# Reviewing a minibinder against the bacterial toxin RelE

The binder covers a surface of RelE formed by an N-terminal strand, a short loop and the two helices that follow, a mix of exposed backbone, hydrophobic side chains and charged residues. The 68-residue binder has three helices, with a long loop between the first and second. All structures and binding effects here are computational predictions, and none comes from experiment.

Target sequence: MKVIVRAKAKDDIDDLFAWIAKDNSTVAIKMVVNVHAHINRLETDGLAHMGHAGTVAGTLELVVYPYIIVYKVYERREIVIISVVHGARNR

Starting binder: SEEEEDDTDYVVPKGRDGSLQMIKRILKRLARKNGLSEEETEKIADEEFEEVQEEFAKEEEELKKEQQ

Each step mutates the parent, meaning the best design so far. Mutations are always in the binder, and target residues are marked as RelE's or the target's.

## The helical face and the adjoining loop

Step 1 combines p.Leu27Phe and p.Phe49Met. Binder Leu27 rests on RelE Phe17, and binder Phe49 on RelE Val33. With both mutations, binding is expected to stay level with the parent, which is retained. The new phenylalanine still meets RelE Phe17, while the methionine finds no lasting contact, an early suggestion that position 49 need not touch the target.

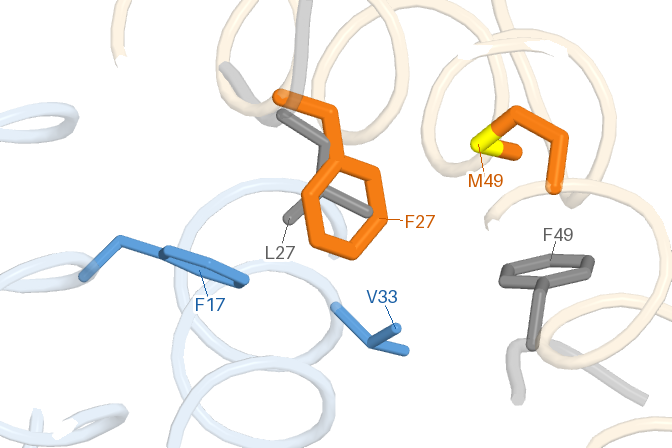
Mutations p.Leu27Phe and p.Phe49Met with RelE Phe17 and Val33, showing old side chains in gray, new ones in orange and target residues in blue. Each close-up shows one of several predicted models, with close polar atoms joined by dashes; the text follows the consensus of the predictions, so the two can differ.

Step 2 makes p.Tyr10Thr, p.Ser19Thr and p.Ile26Ala. Binder Tyr10 pairs its backbone with RelE Val5, Ser19 hydrogen-bonds to RelE His36, and Ile26 lies against RelE Asp14, Phe17 and Val32. The variant's affinity is estimated to be higher, and it becomes the parent. Binder Thr10 keeps the pairing and adds a hydrogen bond to RelE Lys10. Thr19 keeps its hydrogen bond and reaches RelE Val33, while Ala26 touches only RelE Phe17. Threonine offers both a hydroxyl and a methyl, which may suit this mixed surface, but no mutation can be credited alone.

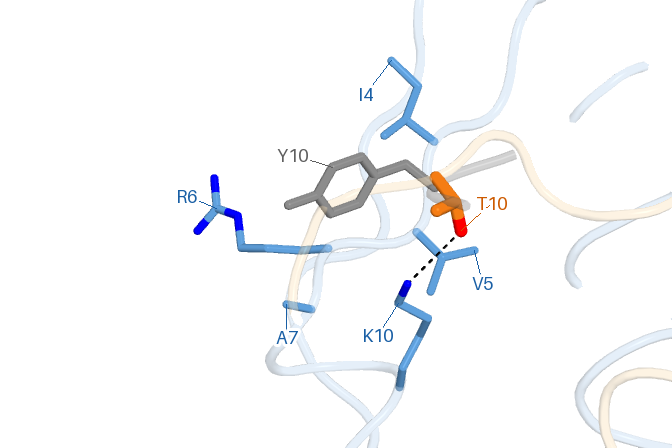
Mutation p.Tyr10Thr beside RelE Ile4, Val5, Arg6, Ala7 and Lys10.

Step 3 introduces p.Asp9Gln, p.Pro13Leu and p.Leu30Arg. Binder Asp9 leans on RelE Arg6 and hydrogen-bonds to the backbone of RelE Ala7. The backbone of binder Pro13 bonds to RelE His36, and Leu30 touches RelE Ala18. The mutations are predicted to make the binder bind worse, and are dropped. No reliable bound arrangement emerges. Losing an acid beside an arginine, loosening the loop and placing a charge on a nonpolar patch are all possible causes.

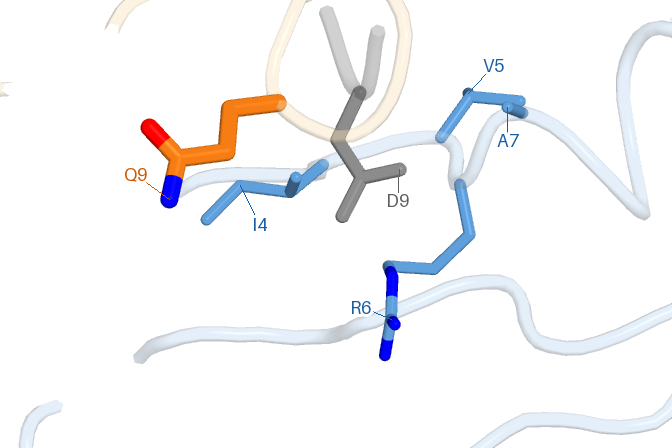
Mutation p.Asp9Gln with RelE Ile4, Val5, Arg6 and Ala7.

Step 4 is p.Phe49Thr alone, at a third-helix position that no longer holds any steady contact with RelE. What it produces in the model is tighter binding, and it is carried forward. Binder Thr49 also stays clear of the target. Elsewhere, the backbone of binder Gly15 gains a hydrogen bond to RelE Asn40, although Met22 loses RelE Val32 and Glu55 loses its salt bridge to RelE Lys30. The benefit appears indirect, perhaps because a smaller side chain lets the binder settle differently.

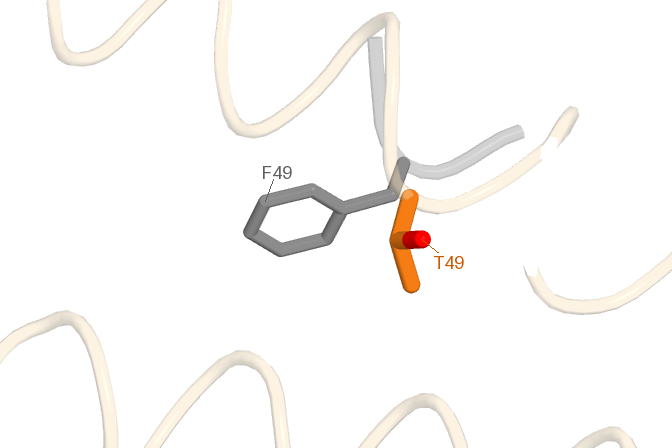
Mutation p.Phe49Thr, with no target residue near enough to draw.

Step 5 pairs p.Asp9Ser with p.Ile23Arg. Binder Asp9 still engages RelE Arg6 and Ala7, and Ile23 sits against RelE Ile29 and Val32. Predicted binding deteriorates sharply, so the parent stays. The variant cannot be placed on the target with confidence. An arginine among aliphatic side chains would be costly to strip of water, though the loss of the aspartate could matter as much.

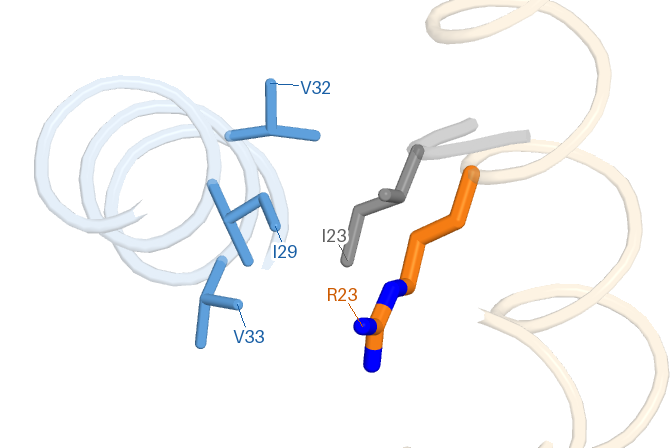
Mutation p.Ile23Arg, overlaid on the parent's pose, with RelE Ile29, Val32 and Val33.

## The loop and the target's strand edge

Step 6 applies p.Thr10Tyr, p.Pro13Leu and p.Lys14Pro. Binder Thr10 bonds to RelE Val5 and Lys10, the Pro13 backbone bonds to RelE His36 and Asn40, and Lys14 only grazes RelE His36, Asn40 and Glu43. This is likely a poorer binder than the parent and is set aside. The tyrosine preserves backbone pairing but merely rests against RelE Lys10, and binder positions 13 and 15 lose their hydrogen bonds. Moving the proline along by one residue may distort the turn that presents them.

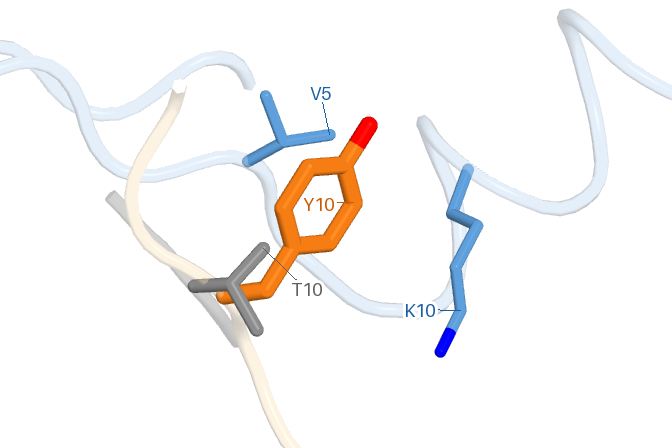
Mutation p.Thr10Tyr with RelE Val5 and Lys10.

Step 7 brings together p.Asp9Ile, p.Pro13Lys and p.Arg29Asn. Binder Asp9 and Pro13 hold the loop contacts just described, and Arg29 forms salt bridges with RelE Asp11 and Asp14. Once these mutations are included, binding is expected to fall far below that of the parent, which stands. No dependable pose is found. Both loop positions have already changed in variants predicted to bind worse, which casts suspicion on them without isolating either.

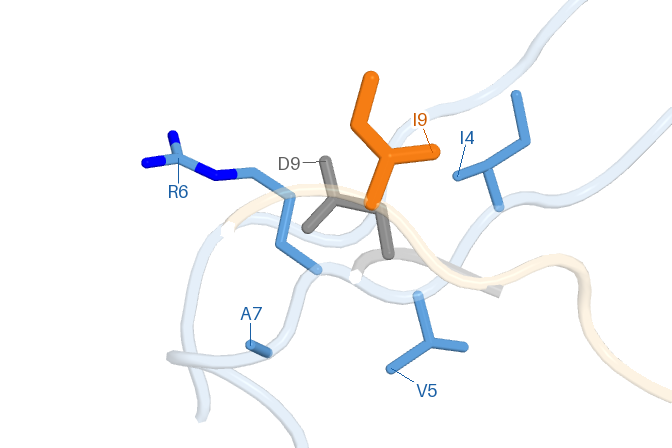
Mutation p.Asp9Ile with RelE Ile4, Val5, Arg6 and Ala7.

Step 8 makes p.Lys14Arg and p.Met22Ile. Binder Lys14 is at the fringe of the interface, and Met22 lies on RelE His36. Affinity is estimated to be close to the parent's, and neither mutation is kept. The arginine forms a salt bridge with RelE Glu43, and the isoleucine reaches RelE Val32 as well as His36. Added contacts need not help: an exposed salt bridge competes with water and may contribute little.

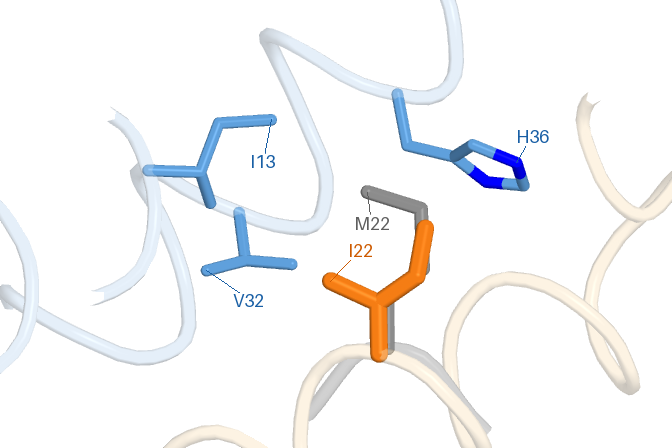
Mutation p.Met22Ile with RelE Ile13, Val32 and His36.

Step 9 combines p.Asp9Glu, p.Val11Ile and p.Pro13Glu. Binder Val11 brushes RelE Lys2, Val3 and Ile4, between the contacts of Asp9 with RelE Arg6 and Ala7 and of Pro13 with RelE His36 and Asn40. The set is predicted to make binding much worse and is discarded. Binder Glu9 touches RelE Ile4 and Arg6 but loses the bond to Ala7, and Ile11 meets RelE Lys2. Binder positions 13 and 15 both release RelE Asn40. Keeping the charge at position 9 does not rescue this combination, so side-chain length or loop shape may matter.

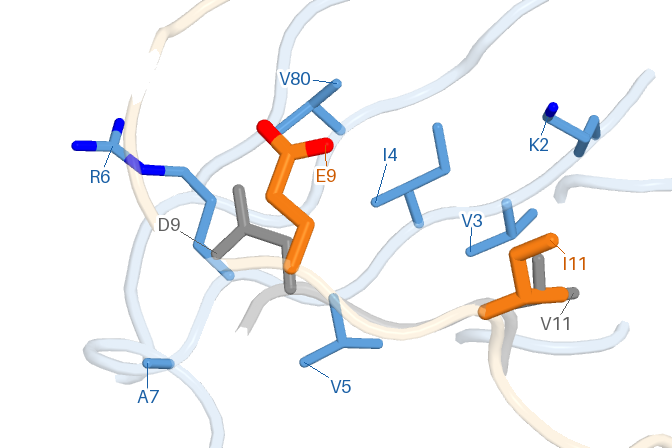
Mutations p.Asp9Glu and p.Val11Ile along RelE Lys2 to Ala7, with RelE Val80 nearby.

## The approach to RelE Lys10 and the polar contacts nearby

Step 10 is p.Thr8Ser, at a residue whose backbone hydrogen-bonds to RelE Lys10. The computed result is essentially unaltered binding, and the parent remains. Serine keeps that bond, and binder Asp6 gains a salt bridge to the same lysine. The threonine methyl seems dispensable, as might be expected for a backbone contact.

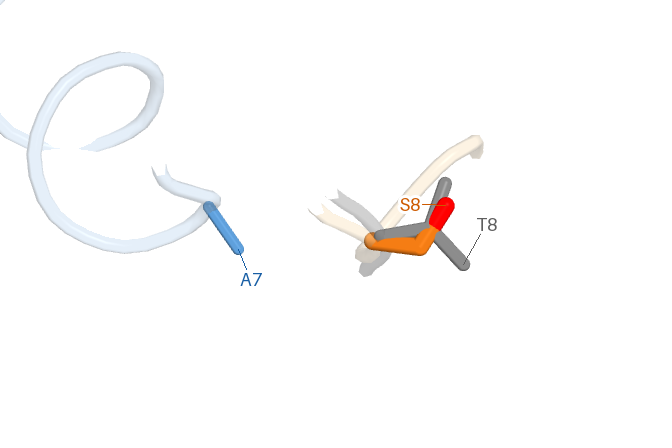
Mutation p.Thr8Ser near RelE Ala7.

Step 11 pairs p.Asp6Gln with p.Arg29Asn. Binder Asp6 skims RelE Lys10, while Arg29 bridges to RelE Asp11 and Asp14. Modelled binding remains comparable, and the pair is not adopted. The glutamine has no persistent contact, the asparagine hydrogen-bonds to RelE Asp14, and binder Lys33 picks up a salt bridge to RelE Asp15, possibly compensating. Arg29 thus looks replaceable, which points further toward the loop mutations in step 7.

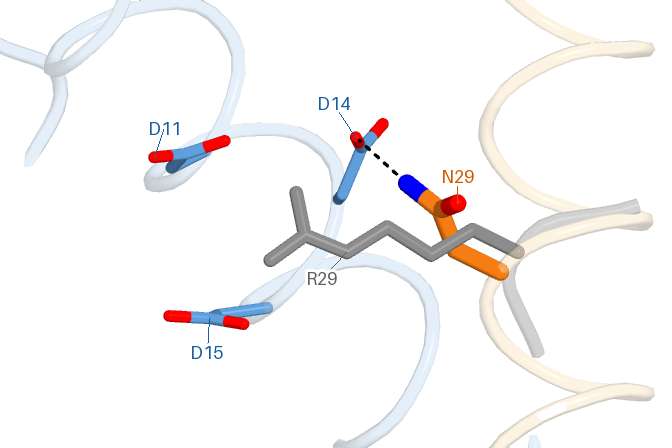
Mutation p.Arg29Asn facing RelE Asp11, Asp14 and Asp15.

Step 12 introduces p.Asp7Asn and p.Gly15Thr. Binder Asp7 lightly touches RelE Ala7, and the Gly15 backbone bonds to RelE Asn40. The variant is likely a far poorer binder and is dropped. Neither new residue holds a contact, the binder shifts on the target, and its Thr8 and Asp9 lose their hold. Glycine can adopt backbone angles that branched threonine disfavors, so strain in the turn is plausible, though the two mutations are not separated.

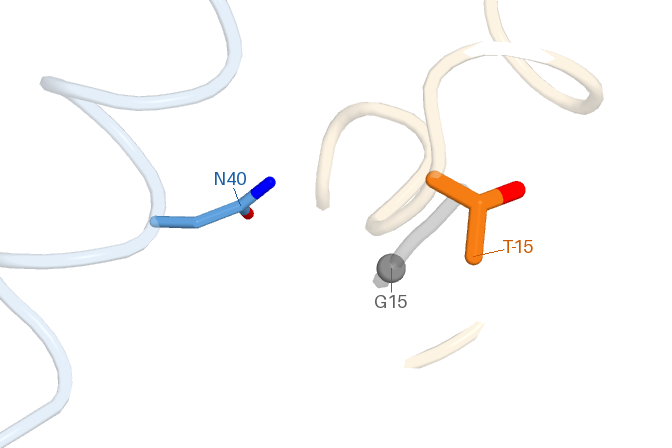
Mutation p.Gly15Thr with RelE Asn40.

Step 13 makes p.Thr8Arg and p.Gln53Arg. Binder Thr8 contributes its backbone bond to RelE Lys10, and Gln53 has no regular contact. With both arginines present, binding is expected to increase, and the variant becomes the parent. Binder Arg8 keeps the same bond and Arg53 remains off the target, so the contacts do not explain the gain.

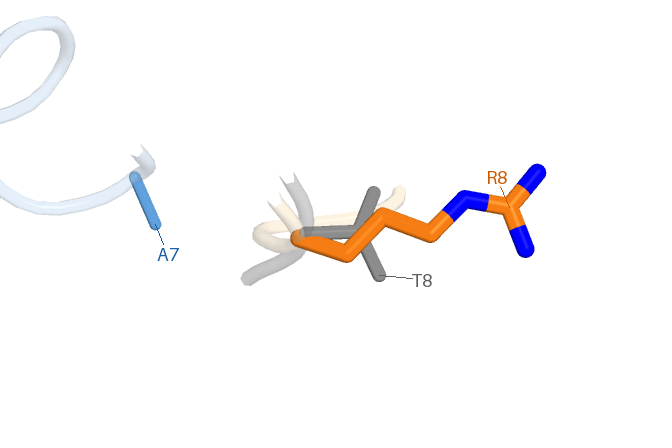
Mutation p.Thr8Arg near RelE Ala7.

## The acidic patch and the margins of the interface

Step 14 combines p.Arg25Tyr, p.Arg29Thr and p.Glu48Asp. Binder Arg25 forms a salt bridge with RelE Asp14, Arg29 with RelE Asp11 and Asp14, and Glu48 just reaches RelE Ile29. Affinity is estimated to be far lower, and the parent is kept. The tyrosine lies against RelE Lys10, the threonine hydrogen-bonds to RelE Asp14, and the aspartate makes no steady contact. Binder Val12 and Ile23 also lose hydrophobic contacts. Since replacing Arg29 is tolerated in step 11, losing Arg25, or both arginines together, is the likelier problem.

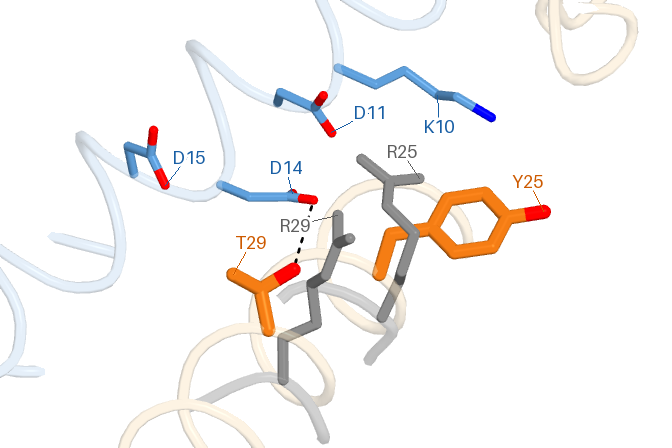
Mutations p.Arg29Thr and p.Arg25Tyr with RelE Lys10, Asp11, Asp14 and Asp15.

Step 15 pairs p.Lys14Asn with p.Leu27Met. Binder Lys14 sits loosely by RelE His36, Asn40 and Glu43, and Leu27 contacts RelE Phe17. The pair is predicted to make the binder bind much worse and is not retained. Yet the asparagine hydrogen-bonds to RelE Asn40 and Glu43, and the methionine touches RelE Phe17 and Ile29. These contacts leave the decline unexplained, although lost positive charge near the glutamate could contribute.

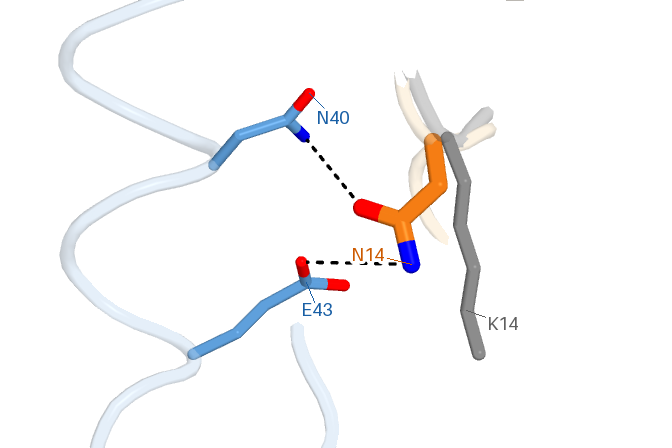
Mutation p.Lys14Asn with RelE Asn40 and Glu43.

Step 16 applies p.Asp7Lys, p.Lys43Arg and p.Glu54Lys. Binder Asp7 grazes RelE Ala7, while Lys43 and Glu54 have no sustained contact. The predicted effect is tighter binding, and all three are carried forward. The new side chains are just as peripheral. The backbone of binder Glu5 gains a bond to RelE Lys10, and Thr19 no longer presses against RelE His36. As in step 13, the binder becomes less negative, which may help through overall electrostatics or its own conformation.

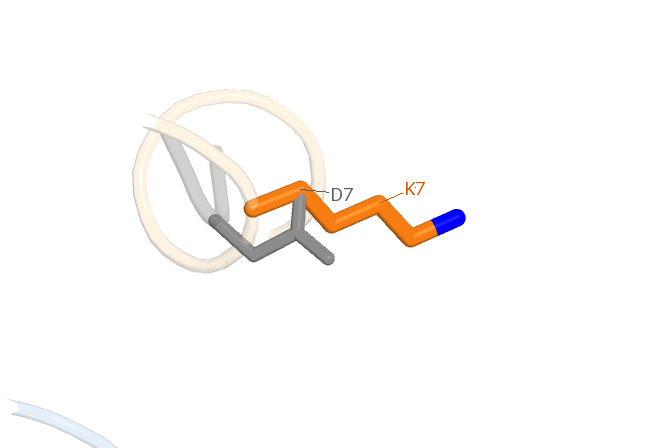
Mutation p.Asp7Lys, with no target residue within drawing range.

Step 17 is p.Val52Ile alone, where the binder's third helix meets RelE Ile29. Predicted binding deteriorates greatly, and the parent stays. The isoleucine keeps that contact, but binder Val12 loses RelE Val3, and Pro13 and Gly15 lose their bonds to RelE Asn40. New contacts with RelE Asp14 and Asp15 do not make up for this. The added carbon may act as a wedge, disturbing the fit as far away as the loop.

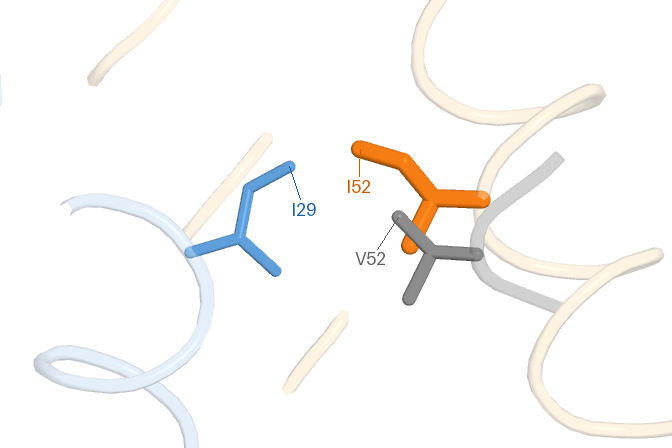
Mutation p.Val52Ile against RelE Ile29.

## The assembled interface

The best design is the step 16 variant, predicted to bind far better than the start and with a confidently modelled interface. It carries p.Asp7Lys, p.Thr8Arg, p.Tyr10Thr, p.Ser19Thr, p.Ile26Ala, p.Lys43Arg, p.Phe49Thr, p.Gln53Arg and p.Glu54Lys.

Final binder: SEEEEDKRDTVVPKGRDGTLQMIKRALKRLARKNGLSEEETERIADEETEEVRKEFAKEEEELKKEQQ

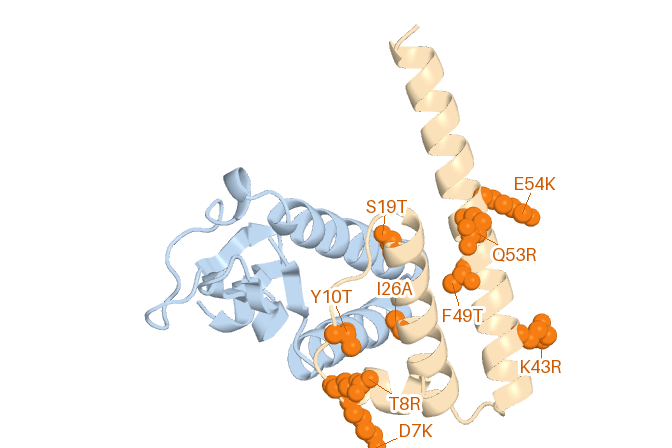
The whole final complex, with RelE in pale blue, the binder in pale orange and side chains that differ from the start as orange spheres.

The predictions favor a binder loop that pairs with RelE's strand, through Thr10 to target Val5 and Val12 to target Val3, then turns to offer the Pro13 backbone to target His36 and Asn40 and the Gly15 backbone to target Asn40. Binder Asp9 belongs beside target Arg6 and Ala7. Every variant replacing Asp9, Pro13 or Gly15 is predicted to bind worse, although each carries other mutations too.

On the helical face, the predictions favor threonine at binder position 19 against target Val33 and His36, and a small residue at 26, both supported only as part of a combination. Hydrophobic side chains at binder positions 22, 23, 27, 30, 52 and 56 cover target Phe17, Ala18, Ile29, Val32 and Val33. Binder Arg25 and Arg29 answer target Asp11 and Asp14, and threonine is preferred to phenylalanine at binder position 49. Extra positive charge on the periphery accompanies predicted gains, for uncertain reasons.

The models argue against enlarging binder Val52 and, less directly, against reshaping the loop, putting a charge at position 23 or removing both arginines from the acidic patch.